# Designing a nanobody against a Yersinia GyrI-like protein

The target, a GyrI-like domain-containing protein from Yersinia: MKPKKILCSRKLVSGISVRTQNSEEFEPKTAKIGELWNTFFTRNLANNIPGRLADTPLVGVYSNYASDVNDYYDATAGVLVSGPNADFSCVVLHPGLYLVFEARGKMPEAIMEAWDGVWKYFEQHSEITRSYLSDYELYTGANEVQIYVGVED

The starting binder, a 122-residue nanobody (VHH): QVQLQESGGGLVQAGGSLRLSCAVSGSINFVGSMDWYRQAPGKQRELVASLMFVGLADYADSVKGRFTITRDNAKNTVYLQMNSLKPEDTAVYYCHADIFPSFRNPDSDEYWGQGTQVTVSS

The site combined helices, strands and loops. In the starting model, CDR1 reached the target's N38 and K106, while CDR2 lay against a largely nonpolar patch including W37, P108, Y139 and A142. CDR3 extended from the target's E109 and M112 to E25 and F26, and the framework touched F41 and T42.

All structures and binding effects described here were computed, not measured. Numbering runs sequentially along each chain and follows no antibody scheme. Every mutation was in the binder, and each candidate was built from and compared with the incumbent, the best design up to that point.

## 1. V31H

With V31H in CDR1, predicted affinity fell sharply. Valine had only grazed the target's P108, and the histidine candidate could not be placed reliably. A larger, more polar ring may have been hard to accommodate there. The starting design remained the incumbent.

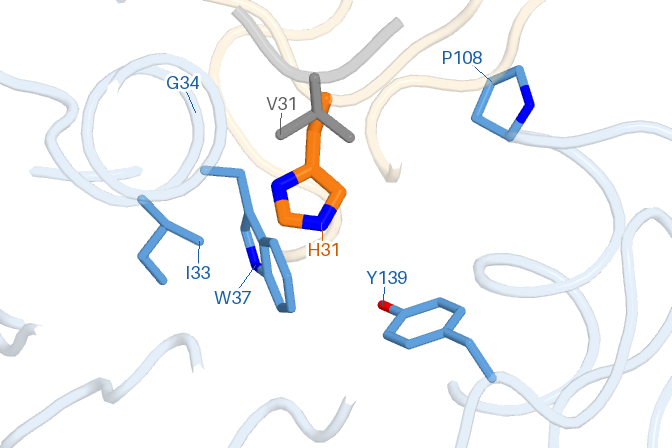
V31H near the target's G34, W37 and P108, with the old side chain gray, the new one orange and target residues blue. These views use one predicted model apiece and draw its polar contacts as dashes; the text counts only contacts that most of the models share.

## 2. G55D and S102V

G55D in CDR2 with S102V in CDR3 came out far behind in the prediction. Glycine had lightly touched the target's F41, while serine lay against E25 and hydrogen-bonded to its backbone. Valine has no hydroxyl to offer such a bond, but no dependable complex emerged, and either mutation could have been responsible.

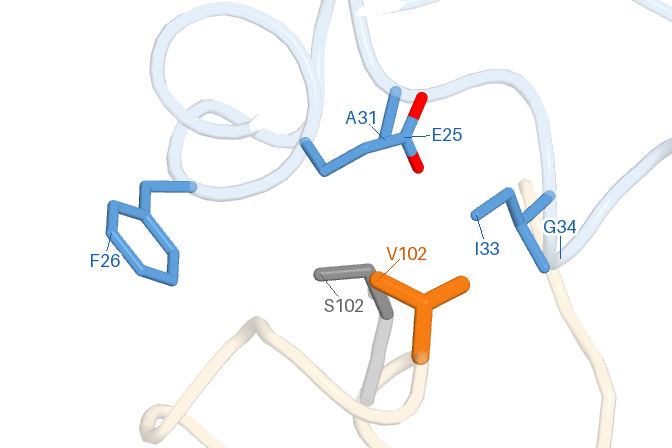
S102V beside the target's E25, F26 and I33.

## 3. G55I

Predicted affinity fell with G55I in CDR2, and the binding geometry became uncertain. Since glycine had made little contact with the target's F41, its value may have lain in its small size or in backbone angles that other residues adopt poorly.

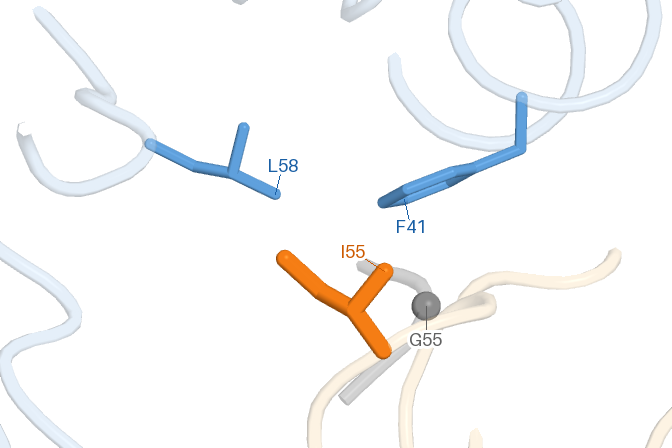
G55I near the target's F41 and L58.

## 4. F30V and S33D

The CDR1 mutations F30V and S33D brought a steep fall in predicted affinity. Phenylalanine had brushed the target's G34, and serine had hydrogen-bonded to K106. An aspartate might seem a natural partner for that lysine, but the binder's D35 already formed a salt bridge with it. Without a trustworthy model of the complex, the cause stayed open.

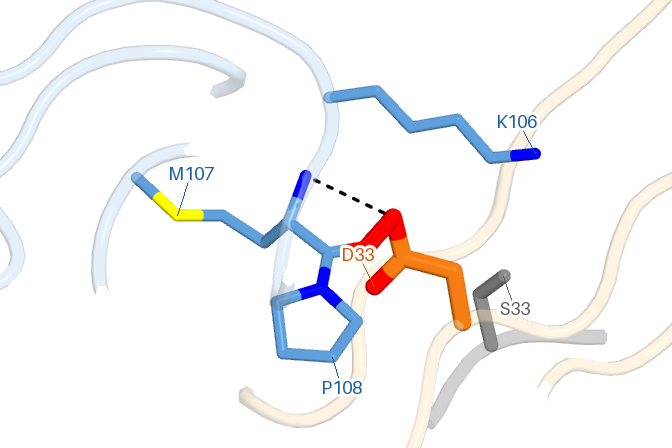
S33D beside the target's K106, M107 and P108.

## 5. D98E and F103Y

D98E and F103Y, both in CDR3, came out far ahead in the prediction. Glutamate, like aspartate, sat near the target's negatively charged E109. Tyrosine preserved the ring's packing against the target's I33 and I111 and added a hydrogen bond to E137. Elsewhere, the binder's R104 lost touch with the target's N22, and S102 no longer packed against E25.

A hydroxyl reaching a carboxylate at no cost in packing is a plausible source of the gain, although the mutations were not separated. This candidate became the incumbent.

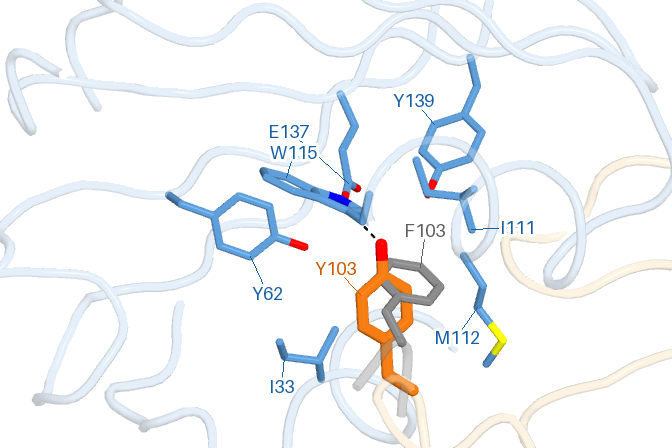
F103Y among the target's I33, I111 and E137.

## 6. S50W and L51P

Predicted affinity dropped heavily with S50W and L51P in CDR2. Serine had just reached the target's K106, and leucine had rested on F41. The candidate had no reliable placement. Tryptophan adds much bulk and proline removes a backbone hydrogen-bond donor, so either could have disturbed this segment.

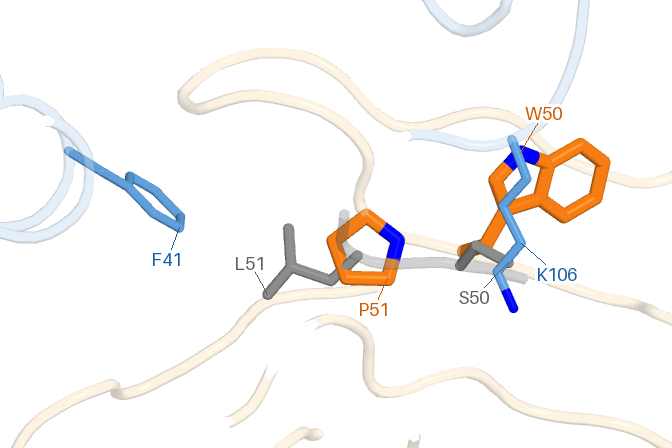
S50W and L51P with the target's K106 and F41, the candidate laid onto the earlier design's pose.

## 7. P101I and S102Y

The CDR3 pair P101I and S102Y finished far behind in the prediction. Isoleucine kept proline's contact with the target's P28. Serine had hydrogen-bonded to the backbone of the target's E25 and F26, whereas tyrosine lay against I33 and Y62 and bonded to Y62 and E137. The binder gained packing elsewhere, but its Y53-side neighbourhood changed too: F53 left the target's P108, and R104 left E25. New contacts apparently did not compensate for the rearrangement.

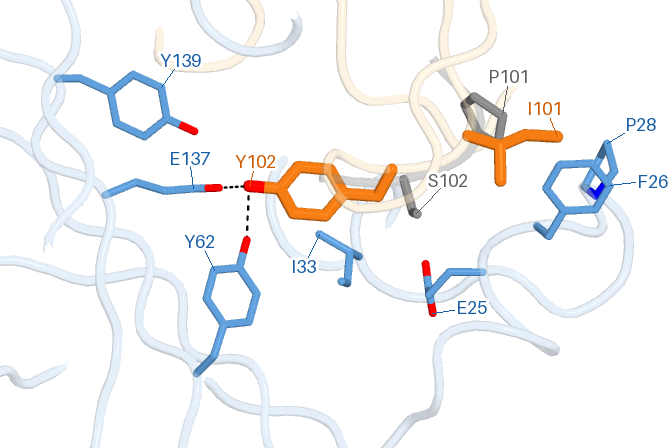
P101I and S102Y with the target's E25, P28, Y62 and E137, the old binder laid onto the new pose.

## 8. G32Y and G55V

G32Y in CDR1 and G55V in CDR2 lowered predicted affinity greatly, leaving no credible complex. The binder's G32 had skimmed the target's M107 and P108, and G55 had skimmed F41. Both mutations put bulk where there had been none, and the earlier G55I result suggests that position 55 contributed.

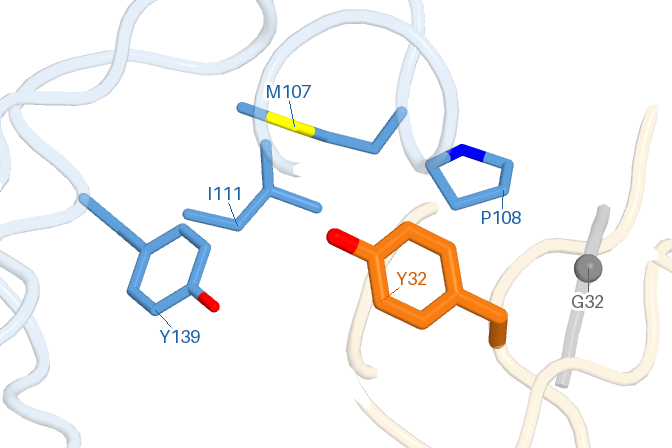
G32Y near the target's M107, P108 and Y139.

## 9. D58T

D58T in CDR2 came out behind in the prediction. Aspartate had packed against the target's A142, while threonine made only glancing contact with A142 and N143. The branched side chain probably fitted this loop less well, and a new contact between the binder's F53 and the target's M107 did not make up the difference.

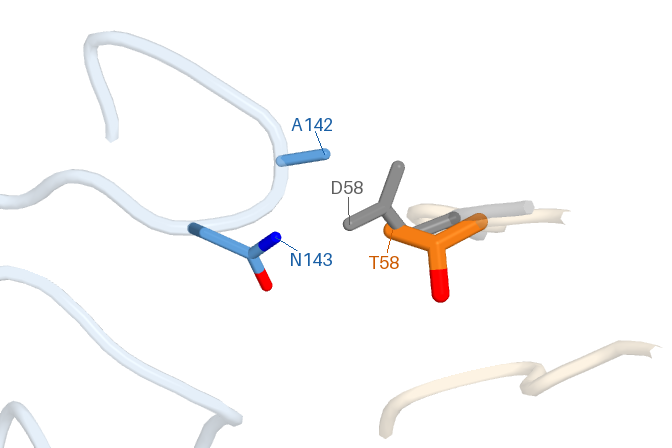
D58T beside the target's A142 and N143.

## 10. S102N

Predicted affinity fell a long way with S102N in CDR3. Asparagine lay against the target's E25 but lost serine's hydrogen bonds to the backbone of E25 and F26. Polarity alone was thus not enough. Together with the valine and tyrosine candidates, this suggests that the position needed a short side chain with a precisely placed hydroxyl.

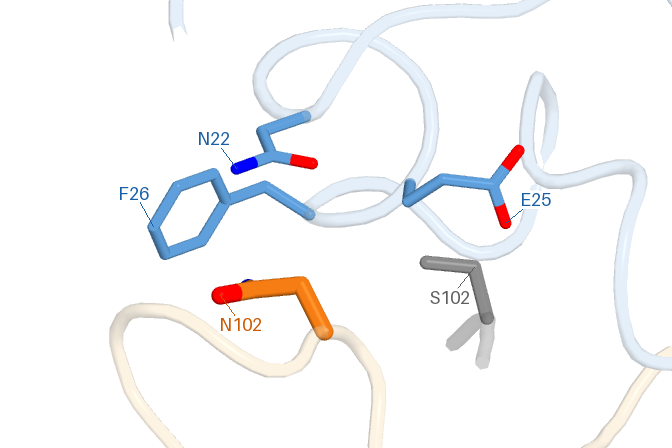
S102N with the target's N22, E25 and F26, the old binder laid onto the new pose.

## 11. G55L and E98Y

Combining G55L in CDR2 with E98Y in CDR3 put the candidate far behind in the prediction. Tyrosine removed the negative charge near the target's E109, but leucine replaced the glycine beside F41, as in other unsuccessful candidates. No convincing complex formed in the model, so the effect of removing the charge could not be judged.

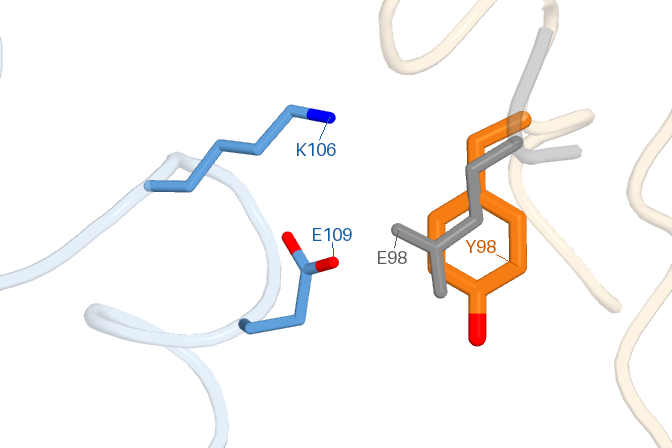
E98Y near the target's K106 and E109, the candidate laid onto the earlier design's pose.

## 12. F53V and R104M

F53V in CDR2 and R104M in CDR3 caused a large fall in predicted affinity. Phenylalanine had packed against the target's G34, W37 and P108, whereas valine merely grazed W37, N38 and F41. Methionine traded arginine's contacts with the target's E25 and F26 for one with N22. Losing either the aromatic surface or the positive charge could have been costly.

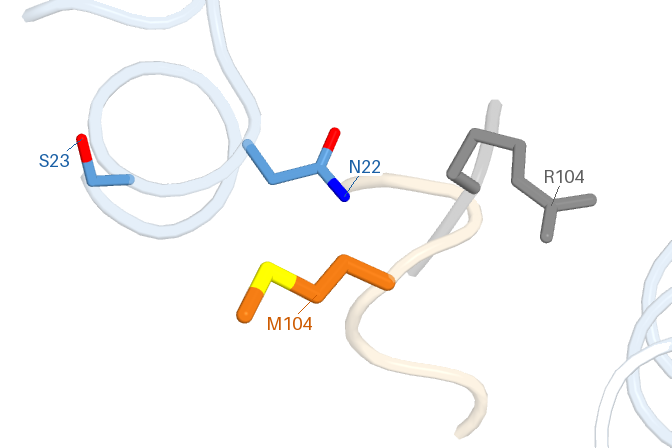
R104M near the target's N22 and S23, the old binder laid onto the new pose.

## 13. R104V

R104V alone, in CDR3, also came out far behind in the prediction. Valine still packed against the target's E25 and F26, and the binder's F53 gained contact with M107, so the contacts did not explain the loss. Arginine's reach or its charge near the acidic E25 may have mattered.

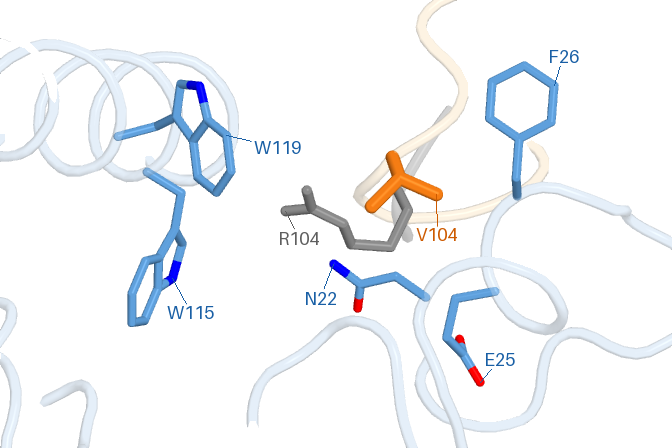
R104V among the target's N22, E25, F26 and W119.

## 14. M52I and F53Y

With M52I and F53Y in CDR2, predicted affinity rose. Isoleucine retained methionine's packing against the target's M107 and A142 but gave up K106. Tyrosine stayed on the target's W37 and P108, exchanged G34 for M107, and hydrogen-bonded to Y139. The binder's R104 also regained its bond to the target's N22, V31 packed against G34, and D58 stopped packing against A142.

Again a ring had kept its place and acquired a polar partner, which may explain the gain, though isoleucine could share the credit. Both mutations passed into the new incumbent.

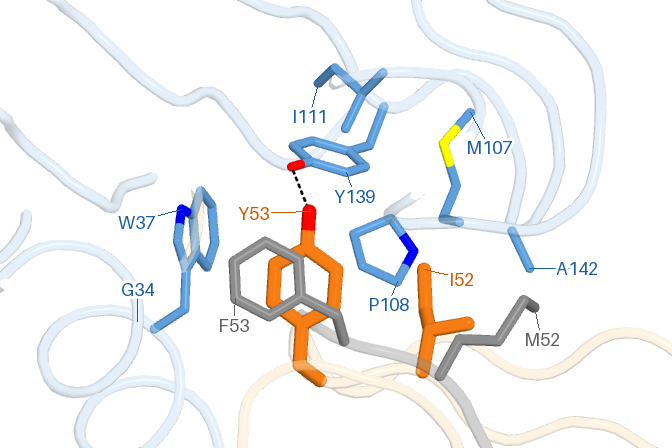
M52I and F53Y with the target's W37, M107, P108, Y139 and A142.

## 15. L56A

L56A in CDR2 sent predicted affinity sharply down. Leucine had spanned the target's L58, Y139 and A142, but alanine reached only A142. More distant contacts disappeared too, including that of the binder's R104 with the target's W119. Leucine probably both covered a hydrophobic patch and helped seat the nanobody.

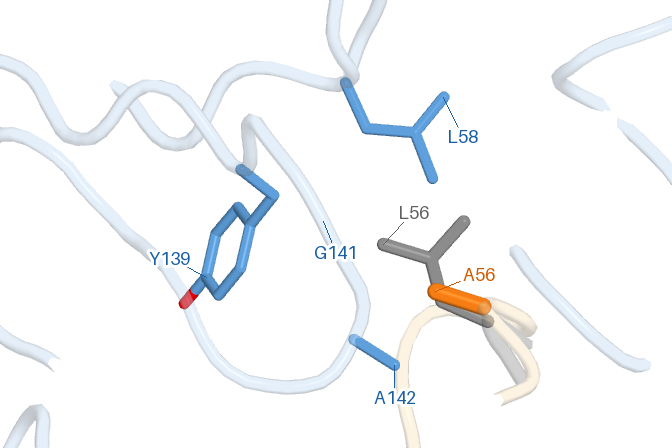
L56A beside the target's L58, Y139 and A142.

## 16. S33L and D58G

S33L in CDR1 with D58G in CDR2 landed far behind in the prediction. In the incumbent, serine hydrogen-bonded to the target's K106 and aspartate to N143. Neither replacement side chain can make such bonds, but the complex was too uncertain to show which loss counted more.

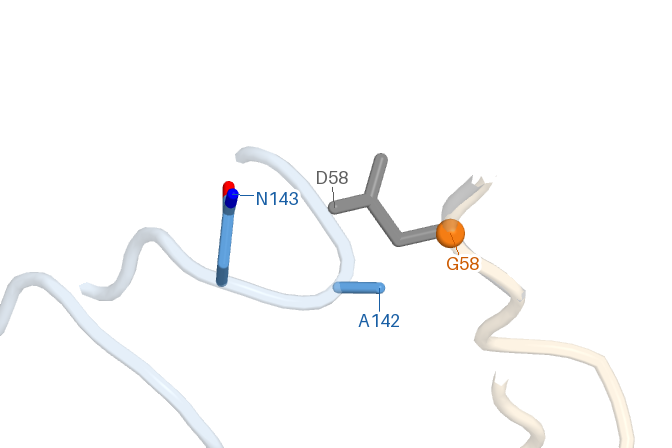
D58G near the target's A142 and N143, the candidate laid onto the earlier design's pose.

## 17. P101K

P101K in CDR3 raised predicted affinity. Lysine packed against the target's P28 just as proline had, so the local contact offered no explanation. CDR1 shifted, with the binder's F30 taking over the target's G34 and P108 from V31. Greater loop freedom or a positive charge near an acidic stretch of the target might have helped. This candidate became the incumbent.

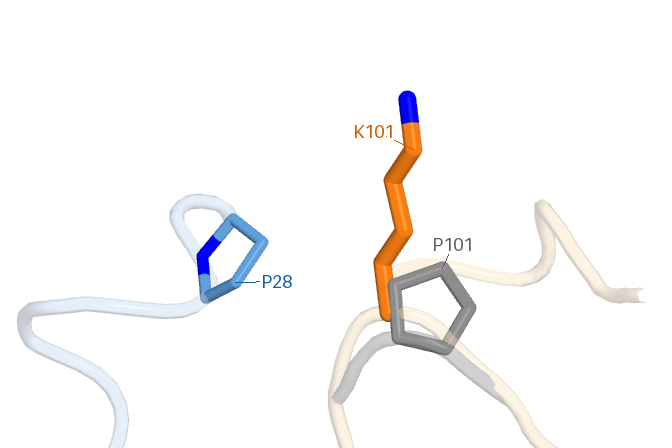
P101K beside the target's P28.

## 18. F100S and R104G

The CDR3 mutations F100S and R104G came out behind in the prediction. Phenylalanine had covered the target's P108, E109 and M112, while serine held no lasting contact. Arginine had hydrogen-bonded to the target's N22 and Y73 and packed against E25 and W119, whereas glycine only brushed F26 and M112. Either loss could have contributed, though the fall was milder than for R104V on an earlier incumbent.

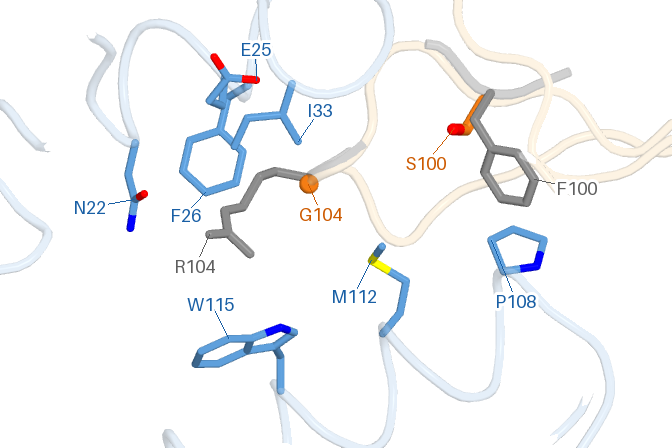
F100S and R104G with the target's N22, E25, F26, P108 and M112.

## The resulting design

Candidate 17 was the best overall, carrying M52I, F53Y, D98E, P101K and F103Y. It came out far ahead of the start in the prediction, with a confidently modelled interface.

Its sequence: QVQLQESGGGLVQAGGSLRLSCAVSGSINFVGSMDWYRQAPGKQRELVASLIYVGLADYADSVKGRFTITRDNAKNTVYLQMNSLKPEDTAVYYCHAEIFKSYRNPDSDEYWGQGTQVTVSS

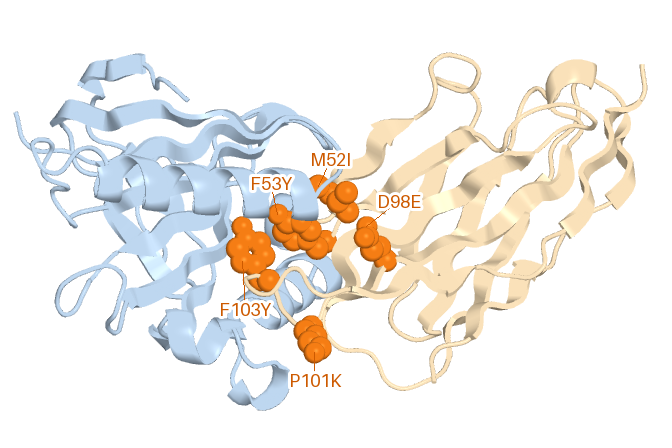
The final complex, with the target pale blue, the binder pale orange and side chains that differ from the start as orange spheres.

## What this target wants from a binder

In CDR2, the predictions favored hydrophobic side chains at binder positions 52, 54 and 56, covering the target's W37, L58, M107, Y139 and A142, with leucine clearly preferred to alanine at 56. They favored tyrosine at binder positions 53 and 103, packing its ring while hydrogen-bonding to the target's Y139 and E137 respectively, although each arrived with a second mutation.

In CDR3, they favored serine at 102 against the backbone of the target's E25, arginine at 104 near N22 and E25, and lysine over proline at 101. The best model also kept the binder's F100 on the target's P108 and M112, D35 paired with K106, and D58 bonded to N143.

The predictions argued against replacing the binder's G55, putting histidine at 31, enlarging S102, or shortening L56 or R104. They favored changes that preserved the existing packing, especially where an added hydroxyl could find a partner.